# Substitutions in a minibinder against an FMN-binding domain-containing protein

The target is an FMN-binding domain-containing protein from the FCB group of bacteria.

Target sequence: MTLALAVLLLTAQNPAAPPAKLVASIARLFGPGTRVDTLRVDTASVLRVSRADSLLGFAAVGNVLGKDQPITFLVAIDPADRLKDVDILVYREPYGGEVAYEPWRRQFRGKSAGDSLRVGKEIRSISGATISVHAVTRGVRRMLSDLTAWHQSGAIR

Starting binder sequence: DDYYYNYLKANGVKPRNEREAKLLKEIVKLVEKYEKKGMSLEEVLKEIEKRAKKLGVDERTTEDYKEAVQFLLEQQ

A model of the two together, with the target as the first chain:
């Protein structure tokens, strides 16, 4: 199906995720000419991205509580279950938004579920954003684990 | 109703299954003992490991719960 339709199906299950931001993020990460399908696994929705019948990866939307407000984020993995990117779709607090900046987010690229992915080990904190850094890192780690397990078991393919 | 249950659930450790939901309920009891000074942080974290193992929750998931609890309690 088209990217726009697949996003609409996913955002029906994740109303905190703005469709336009999700479309832009997927298009940026996977490029043009893709087929995108919305998969259901357990209670989650996962975007499957392919081109010409070749799998390019998967993406999913998560939410974690920062200090007082939810942070809505995207995790995208390649066919080898490595992180392509983490994207912050919505940030709702006056402080800590630096987690959306590319220099901090690039620390996740290429990581897999076998990596520790913990603040103070592989992931540097940001002064003044510690709560958001820990929340996003934990959310990414858990979602990467889920996507990896689903892909390896064949629940998504 | 339950502040700690809902806080942890929203802070990146939403239960995926019944085993994790049971673990989270046990964790809330441990947090309450910590607040009443009936347990140290180290004792809470060790007890989470014991209860998680008994419930059949895997080690990586257990560490996610421990990290979230430690972060919560150190903020107080």
């Amino acid at each position: 199906m088209t990217l726009a339709l697949a996003v609409l199906l996913l955002t029906a299950q994740n109303p905190a995720a703005p469709p336009a931001k999700l479309v832009a993020s997927i298009a940026r990460l996977f490029g043009p000419g893709t087929r995108v399908d919305t998969l259901r696994v357990d209670t989650a929705s996962v975007l499957r991205v392919s081109r010409a019948d070749s799998l390019l990866g998967f993406a999913a939307v998560g939410n974690v509580l920062g200090k007082d407000q939810p942070i809505t984020f995207l995790v995208a993995i390649d066919p080898a279950d490595r992180l392509k990117d983490v994207d912050i779709l919505v940030y709702r607090e006056p402080y800590g938004g630096e987690v959306a900046y590319e220099p901090w987010r690039r620390q996740f690229r290429g990581k897999s579920a076998g990596d520790s992915l913990r603040v103070g080990k592989e992931i540097r904190s940001i002064s003044g954003a510690t709560i958001s850094v820990h929340a996003v890192t934990r959310g990414v780690r858990r979602m990467l684990s889920d996507l990896t397990a689903w892909h390896q078991s064949g629940a998504i393919r | 109703d339950d502040y700690y249950y809902n806080y942890l659930k929203a802070n990146g450790v939403k239960p995926r299954n019944e085993r994790e939901a049971k673990l989270l309920k046990e964790i809330v009891k441990l947090v309450e003992k910590y607040e009443k000074k009936g347990m140290s942080l180290e004792e809470v974290l060790k007890e989470i490991e014991k209860r998680a193992k008994k419930l059949g929750v895997d080690e990586r998931t257990t560490e996610d719960y421990k990290e979230a609890v430690q972060f919560l309690l150190e903020q107080q």

Every structure and binding outcome described here comes from computation, and none from experimental measurement.

## G12N, D64F and E67F

The mutant combining G12N, D64F and E67F is predicted to bind far more weakly than the starting design. In that design, the backbone of loop residue G12 hydrogen-bonds to target R142, while D64 and E67 on helix 4 form salt bridges with the target's arginine cluster of R118, R138, R141 and R142. The mutant cannot be placed reliably on the target. Phenylalanine offers no countercharge to arginine, a likely cause, although G12N may also contribute.

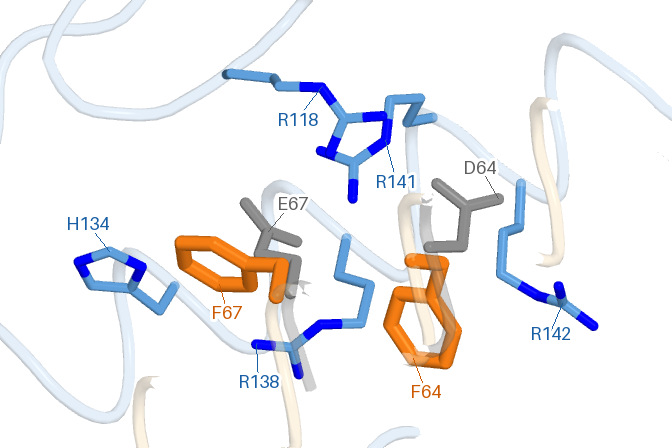
D64F and E67F are laid onto the earlier pose near target R118, R138, R141 and R142, with old side chains gray, new ones orange and target residues blue. Here and below, any dashes link polar atoms that lie close in one sampled model; some don't hold up in repeat predictions, and the text doesn't count them.

## N11M

With N11M, on helix 1, the binder is predicted to bind more tightly. The asparagine side chain hydrogen-bonds to target R138 and to the backbone of target L65. Methionine gives up those bonds and keeps only its backbone bond to R138, so the contacts do not explain the gain. A flexible nonpolar chain may simply cost less to bury than an amide. This mutant becomes the working design.

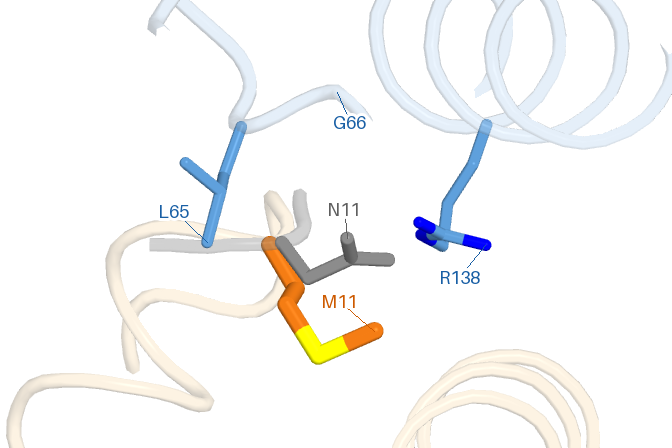
N11M is shown beside target L65, G66 and R138.

## K14Q, R16F and E20D

Together, K14Q, R16F and E20D give a binder predicted to bind much more weakly. In the working design, loop residue K14 hydrogen-bonds to target T43 and, through its backbone, to R142. Binder R16 pairs with target D146, and E20 on helix 2 pairs with target R142. No dependable complex emerges for the mutant. Phenylalanine cannot form a salt bridge and aspartate may fall short of its partner, but the effects cannot be separated.

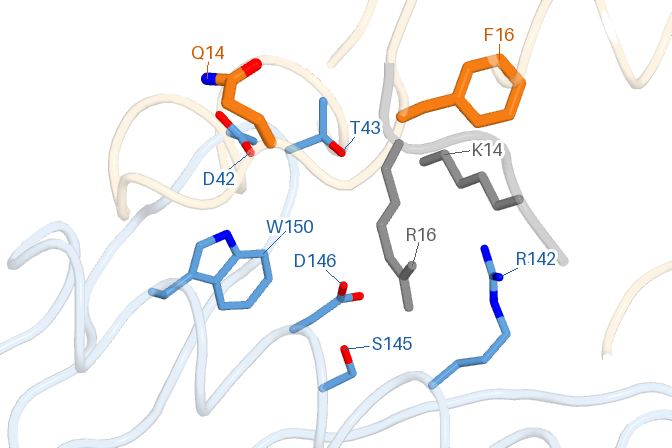
R16F and K14Q are overlaid on the earlier pose near target T43, R142 and D146.

## D2S, E67D and F71M

The mutant carrying D2S, E67D and F71M is predicted to bind far more tightly. Binder position 2 has no lasting target contact before or after. On helix 4, E67 bridges target R138 and R141, whereas the shorter D67 keeps R138 and both packs against and hydrogen-bonds to target H134. Binder F71 rests on target I131 and H134, and M71 on H134 alone.

Elsewhere, binder M11 gains contact with target L65, V13 shifts from target R142 to R138, and R16 settles against R142, while D64 loses its salt bridges to R118 and R142. The interface seems to reseat itself, and this comparison alone cannot credit any single substitution. All three enter the working design.

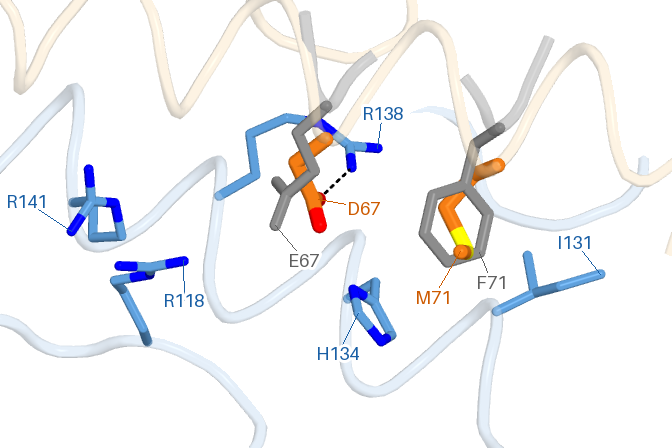
E67D and F71M are shown with target I131, H134, R138 and R141.

## Y7D, V13T and R60L

Predicted binding is much weaker with Y7D, V13T and R60L. Before the change, binder Y7 on helix 1 lies against target L65, and V13 in the loop against target R138. The side chain of R60, on helix 4, hydrogen-bonds to the backbone of target A113 and D115. The mutant's position on the target is uncertain. Polar groups replace nonpolar packing at 7 and 13, and leucine has no side-chain donor at 60; any of these could matter.

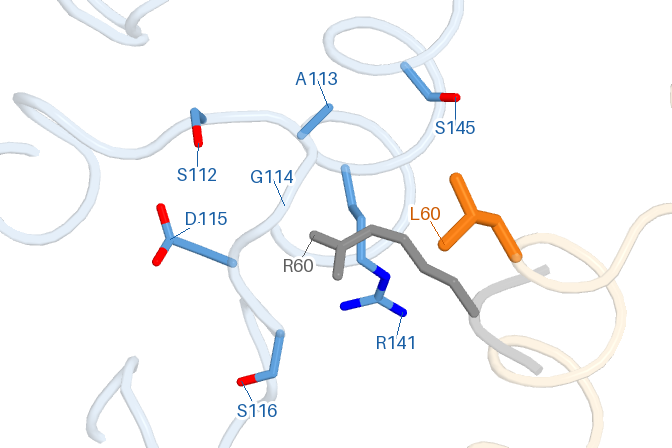
R60L is shown near target A113, D115 and R141.

## D67E

Restoring glutamate with D67E yields a mutant predicted to bind far more weakly. Binder residue 67 regains its salt bridge to target R141 and keeps R138, but loses its hold on H134. Binder V13 returns from target R138 to R142, and R16 stops packing against R142.

This reversal isolates one of the earlier substitutions and shows that D67 matters in the working design. The charge is identical, so length is the likely explanation: aspartate appears to hold its carboxylate where it can serve both H134 and R138.

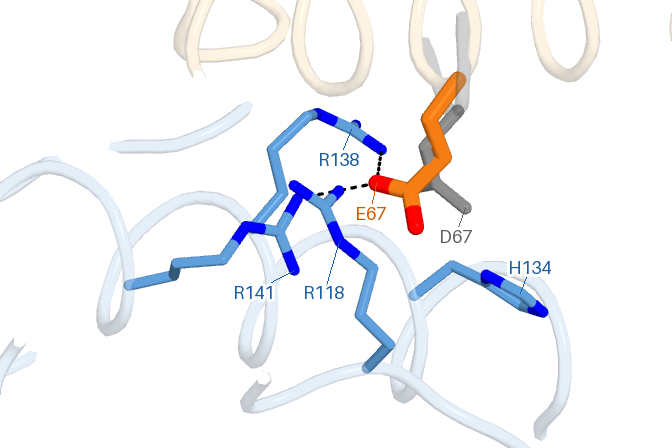
D67E is shown among target R118, H134, R138 and R141.

## Y65V

Y65V, on helix 4, is also predicted to bind much more weakly, with no well-defined complex. The tyrosine only grazes target R142, so its target contacts do not account for the loss. It may instead support the binder's own fold, which the smaller, less helix-friendly valine could disturb.

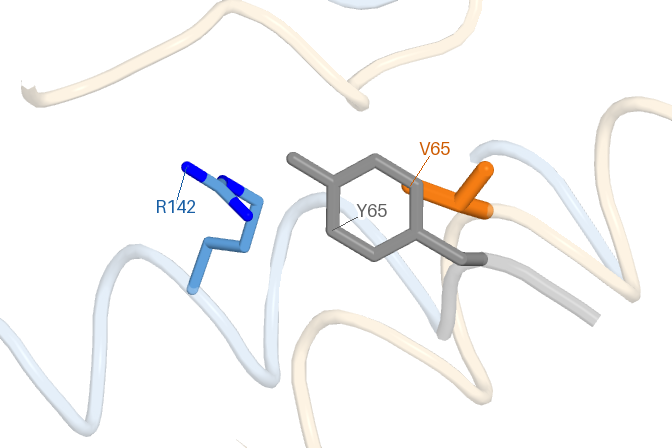
Y65V is shown next to target R142.

## A10I, G12N and R16Y

A mutant with A10I, G12N and R16Y is predicted to bind far more weakly. Binder A10, on helix 1, touches target L65, and their backbones share a hydrogen bond. Binder G12 lies at the margin of target V64 and R142, while R16 packs against target R142, hydrogen-bonds to its backbone and pairs with D146. The mutant finds no convincing placement. Losing that salt bridge or the turn-friendly glycine could be responsible, as could branching at position 10.

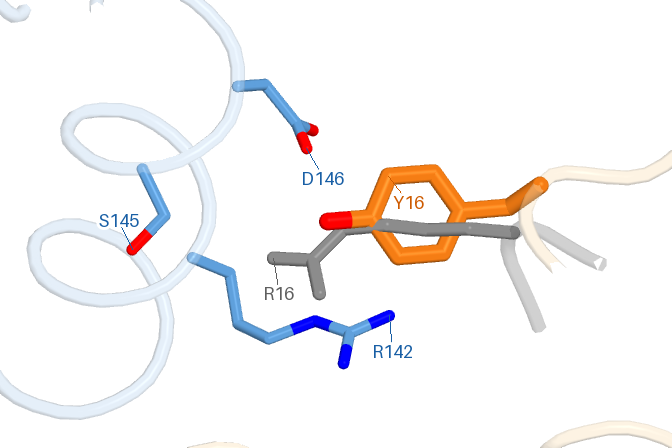
R16Y is superimposed on the earlier pose near target R142, S145 and D146.

## Q75H

The Q75H mutant is predicted to bind more tightly. Glutamine, in the binder's C-terminal tail, makes no persistent target contact, whereas histidine lies against target I131. Its flat ring plausibly covers hydrophobic surface left open since F71 was replaced. H75 joins the working design.

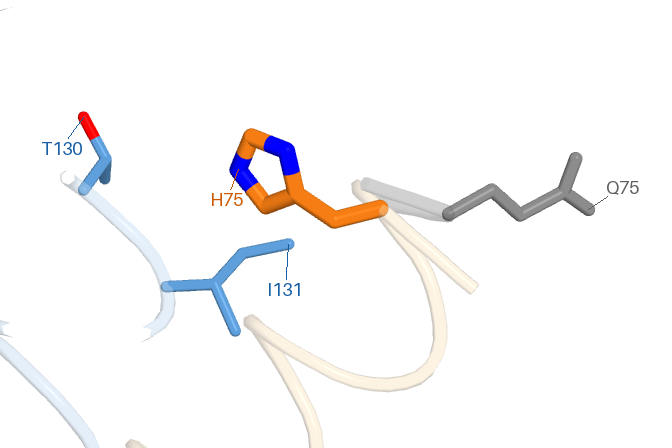
Q75H is shown beside target T130 and I131.

## E20R

Reversing a charge on helix 2 with E20R gives a mutant predicted to bind far more weakly. The glutamate forms a salt bridge with target R142, and with arginine in its place the binding arrangement is unresolved. Attraction probably turns into repulsion, especially with the binder's own R16 already close to R142.

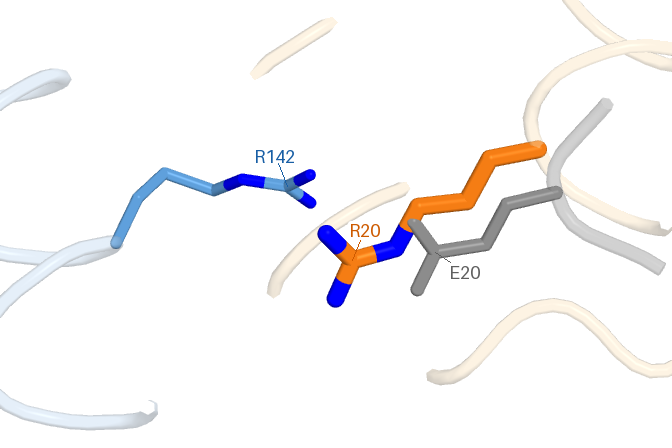
E20R is laid onto the earlier pose beside target R142.

## M11Q

With M11Q, the binder is predicted to bind more weakly. Methionine packs against target L65. Glutamine trades that contact for hydrogen bonds to target R138 and the backbone of L65 and G66, and binder R60 loses its backbone bond to target R141. Both asparagine and glutamine have now fared worse than methionine, suggesting that new hydrogen bonds here do not repay the cost of taking an amide out of water.

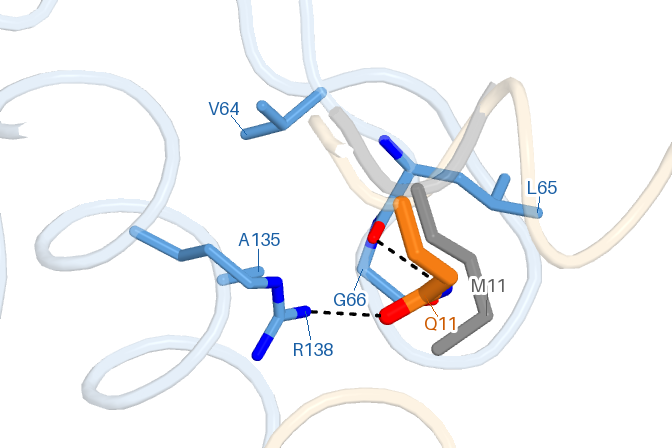
M11Q is shown with target L65, G66 and R138.

## P15K

The loop mutant P15K is predicted to bind much more weakly and cannot be positioned with confidence. Proline makes only glancing contact with target R142, too little to explain the result. It may stiffen the loop that presents binder K14 and R16, and lysine would also bring positive charge near R142.

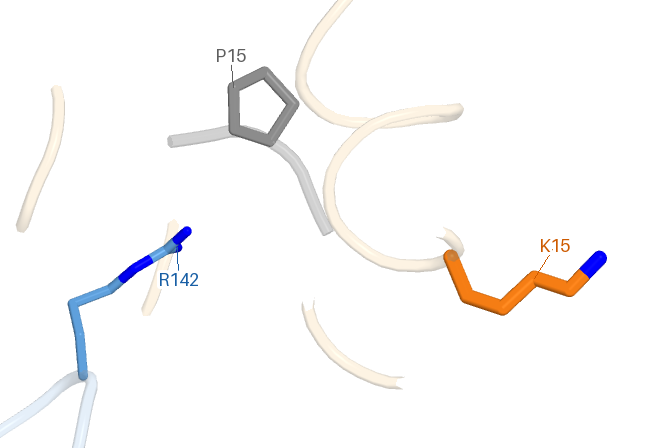
P15K is overlaid on the earlier pose near target R142.

## D64L

For D64L, on helix 4, predicted binding is far weaker. The aspartate pairs with target R141 and rests against R142, while the leucine mutant has no reliable binding geometry. Leucine is of similar size but uncharged. Along with the earlier mutant containing D64F, this suggests that the arginine cluster needs a countercharge here.

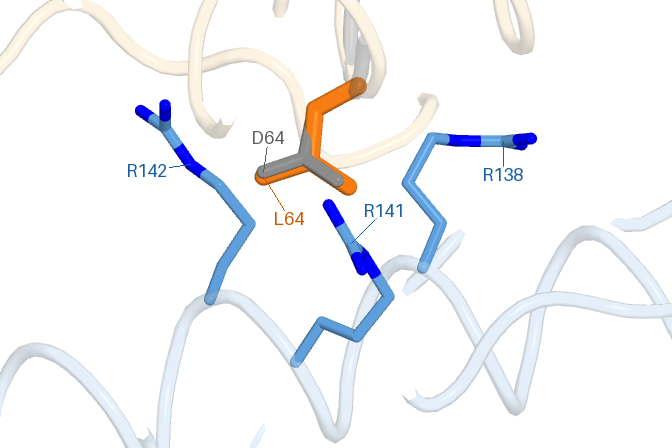
D64L is superimposed on the earlier pose among target R138, R141 and R142.

## A68D

A68D, one turn further along helix 4, is predicted to bind far more weakly. Alanine sits against target R138, and the aspartate mutant gives no trustworthy complex. An acid beside an arginine might seem attractive, but this spot probably lacks room for a carboxylate, which would also lie close to binder D64 and D67.

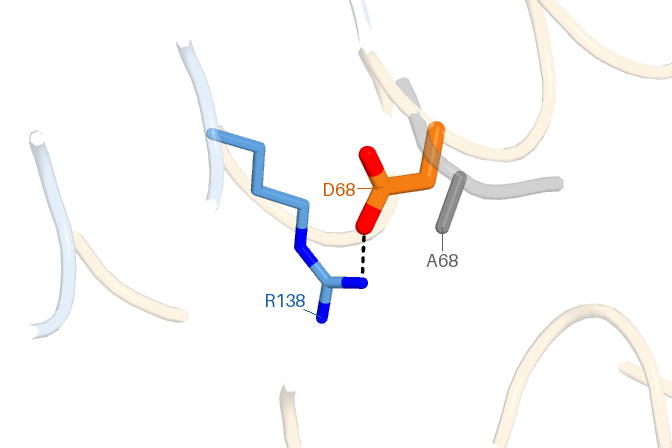
A68D is shown against target R138.

## M11W, G12P and K14Q

Combining M11W, G12P and K14Q gives a binder predicted to bind much more weakly. In the working design, M11 touches target L65, G12 skirts target V64 and R142, and the backbones of M11 and K14 hydrogen-bond to target R138 and R142, respectively. Where the mutant would sit is unclear. Tryptophan may crowd the site, or proline may distort the turn, but no substitution can be singled out.

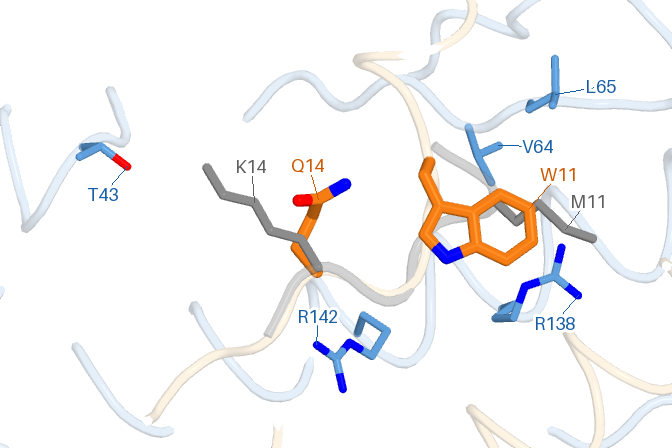
M11W and K14Q are laid onto the earlier pose near target T43, L65, R138 and R142.

## R60W

Placing tryptophan on helix 4 with R60W gives a mutant predicted to bind more tightly. Arginine hydrogen-bonds to the backbone of target A113 and D115, but brings its positive charge close to target R141. Tryptophan keeps those bonds and the backbone bond to R141, and adds packing against R141 and S145. Binder D64 also gains packing against target R138 and R141. The indole probably helps by retaining a hydrogen-bond donor while replacing repulsion with a broad ring. W60 is carried into the working design.

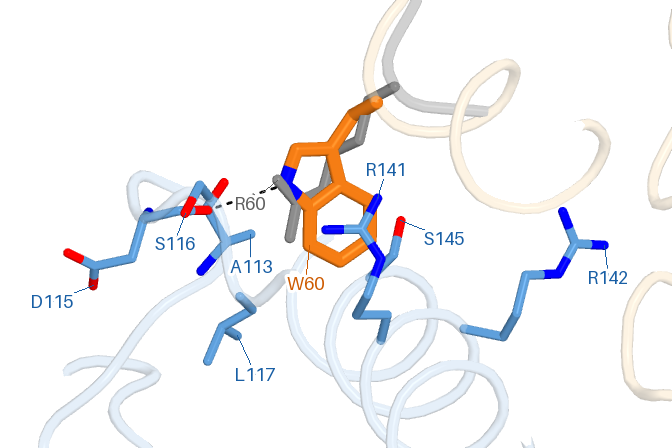
R60W is shown with target A113, D115, R141 and S145.

## A10L

The A10L mutant is predicted to bind about as tightly as the working design. Like alanine, leucine touches target L65 and makes the backbone hydrogen bond to it. Meanwhile, binder W60 gains contact with target L117 but loses D115 and S145. The larger side chain seems tolerated without adding anything, and A10 stays.

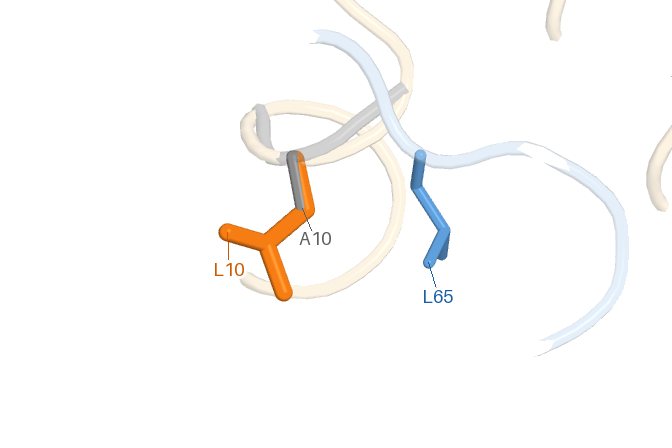
A10L is shown beside target L65.

## K14R, W60Y and E63D

With K14R, W60Y and E63D, predicted binding is essentially unchanged. Binder R14 keeps the backbone bond to target R142, and D63 on helix 4, like E63, packs against and pairs with target R118. Binder Y60 loses tryptophan's contacts with target A113, D115 and S145, but still lies against R141 and now hydrogen-bonds to its backbone. These conservative changes appear tolerated together, though opposing effects could cancel. None is kept.

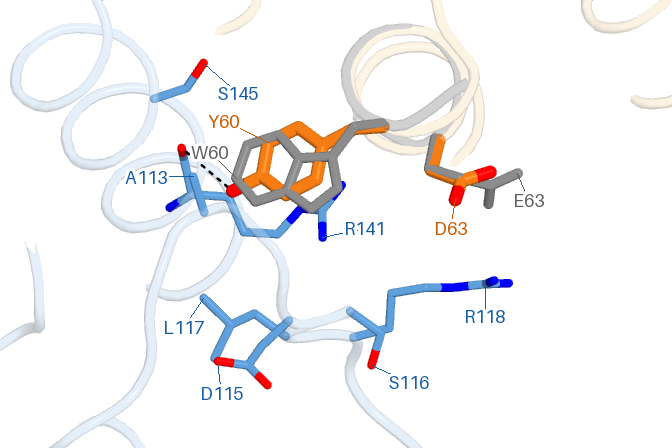
W60Y and E63D are shown near target A113, D115, R118 and R141.

## The resulting design

The best design overall carries D2S, N11M, R60W, E67D, F71M and Q75H. It is predicted to bind far more tightly than the starting design, with a confidently modelled interface.

Final binder sequence: DSYYYNYLKAMGVKPRNEREAKLLKEIVKLVEKYEKKGMSLEEVLKEIEKRAKKLGVDEWTTEDYKDAVQMLLEHQ

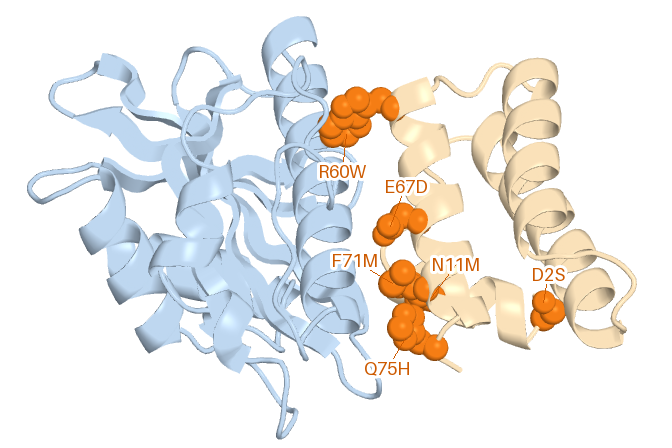
The whole final complex is shown with the target pale blue, the binder pale orange and the side chains that differ from the start as orange spheres.

## What this target wants from a binder

The predictions favor precisely placed acids facing the target's arginines: binder E20 for R142, D64 for R141, and an acid at 63 for R118. At binder position 67 they favor aspartate over glutamate, engaging target H134 and R138.

Around these charges, they favor packing. Methionine outperforms the amides at binder position 11, near target L65 and R138. Position 60 suits an aromatic side chain with a hydrogen-bond donor, lying against target R141, and histidine at 75 covers target I131. Binder Y7 and A10 meet target L65, V13 and the small A68 meet R138, and M71 meets H134, although the contributions of Y7, V13 and M71 are not isolated.

The models also favor preserving the binder's loop from G12 to R16, whose backbone holds target R142 and whose arginine pairs with D146. The changes to avoid are a positive charge at binder position 20, a nonpolar residue at 64, an acid at 68, and replacing P15 with lysine or Y65 with valine, however little those residues touch the target.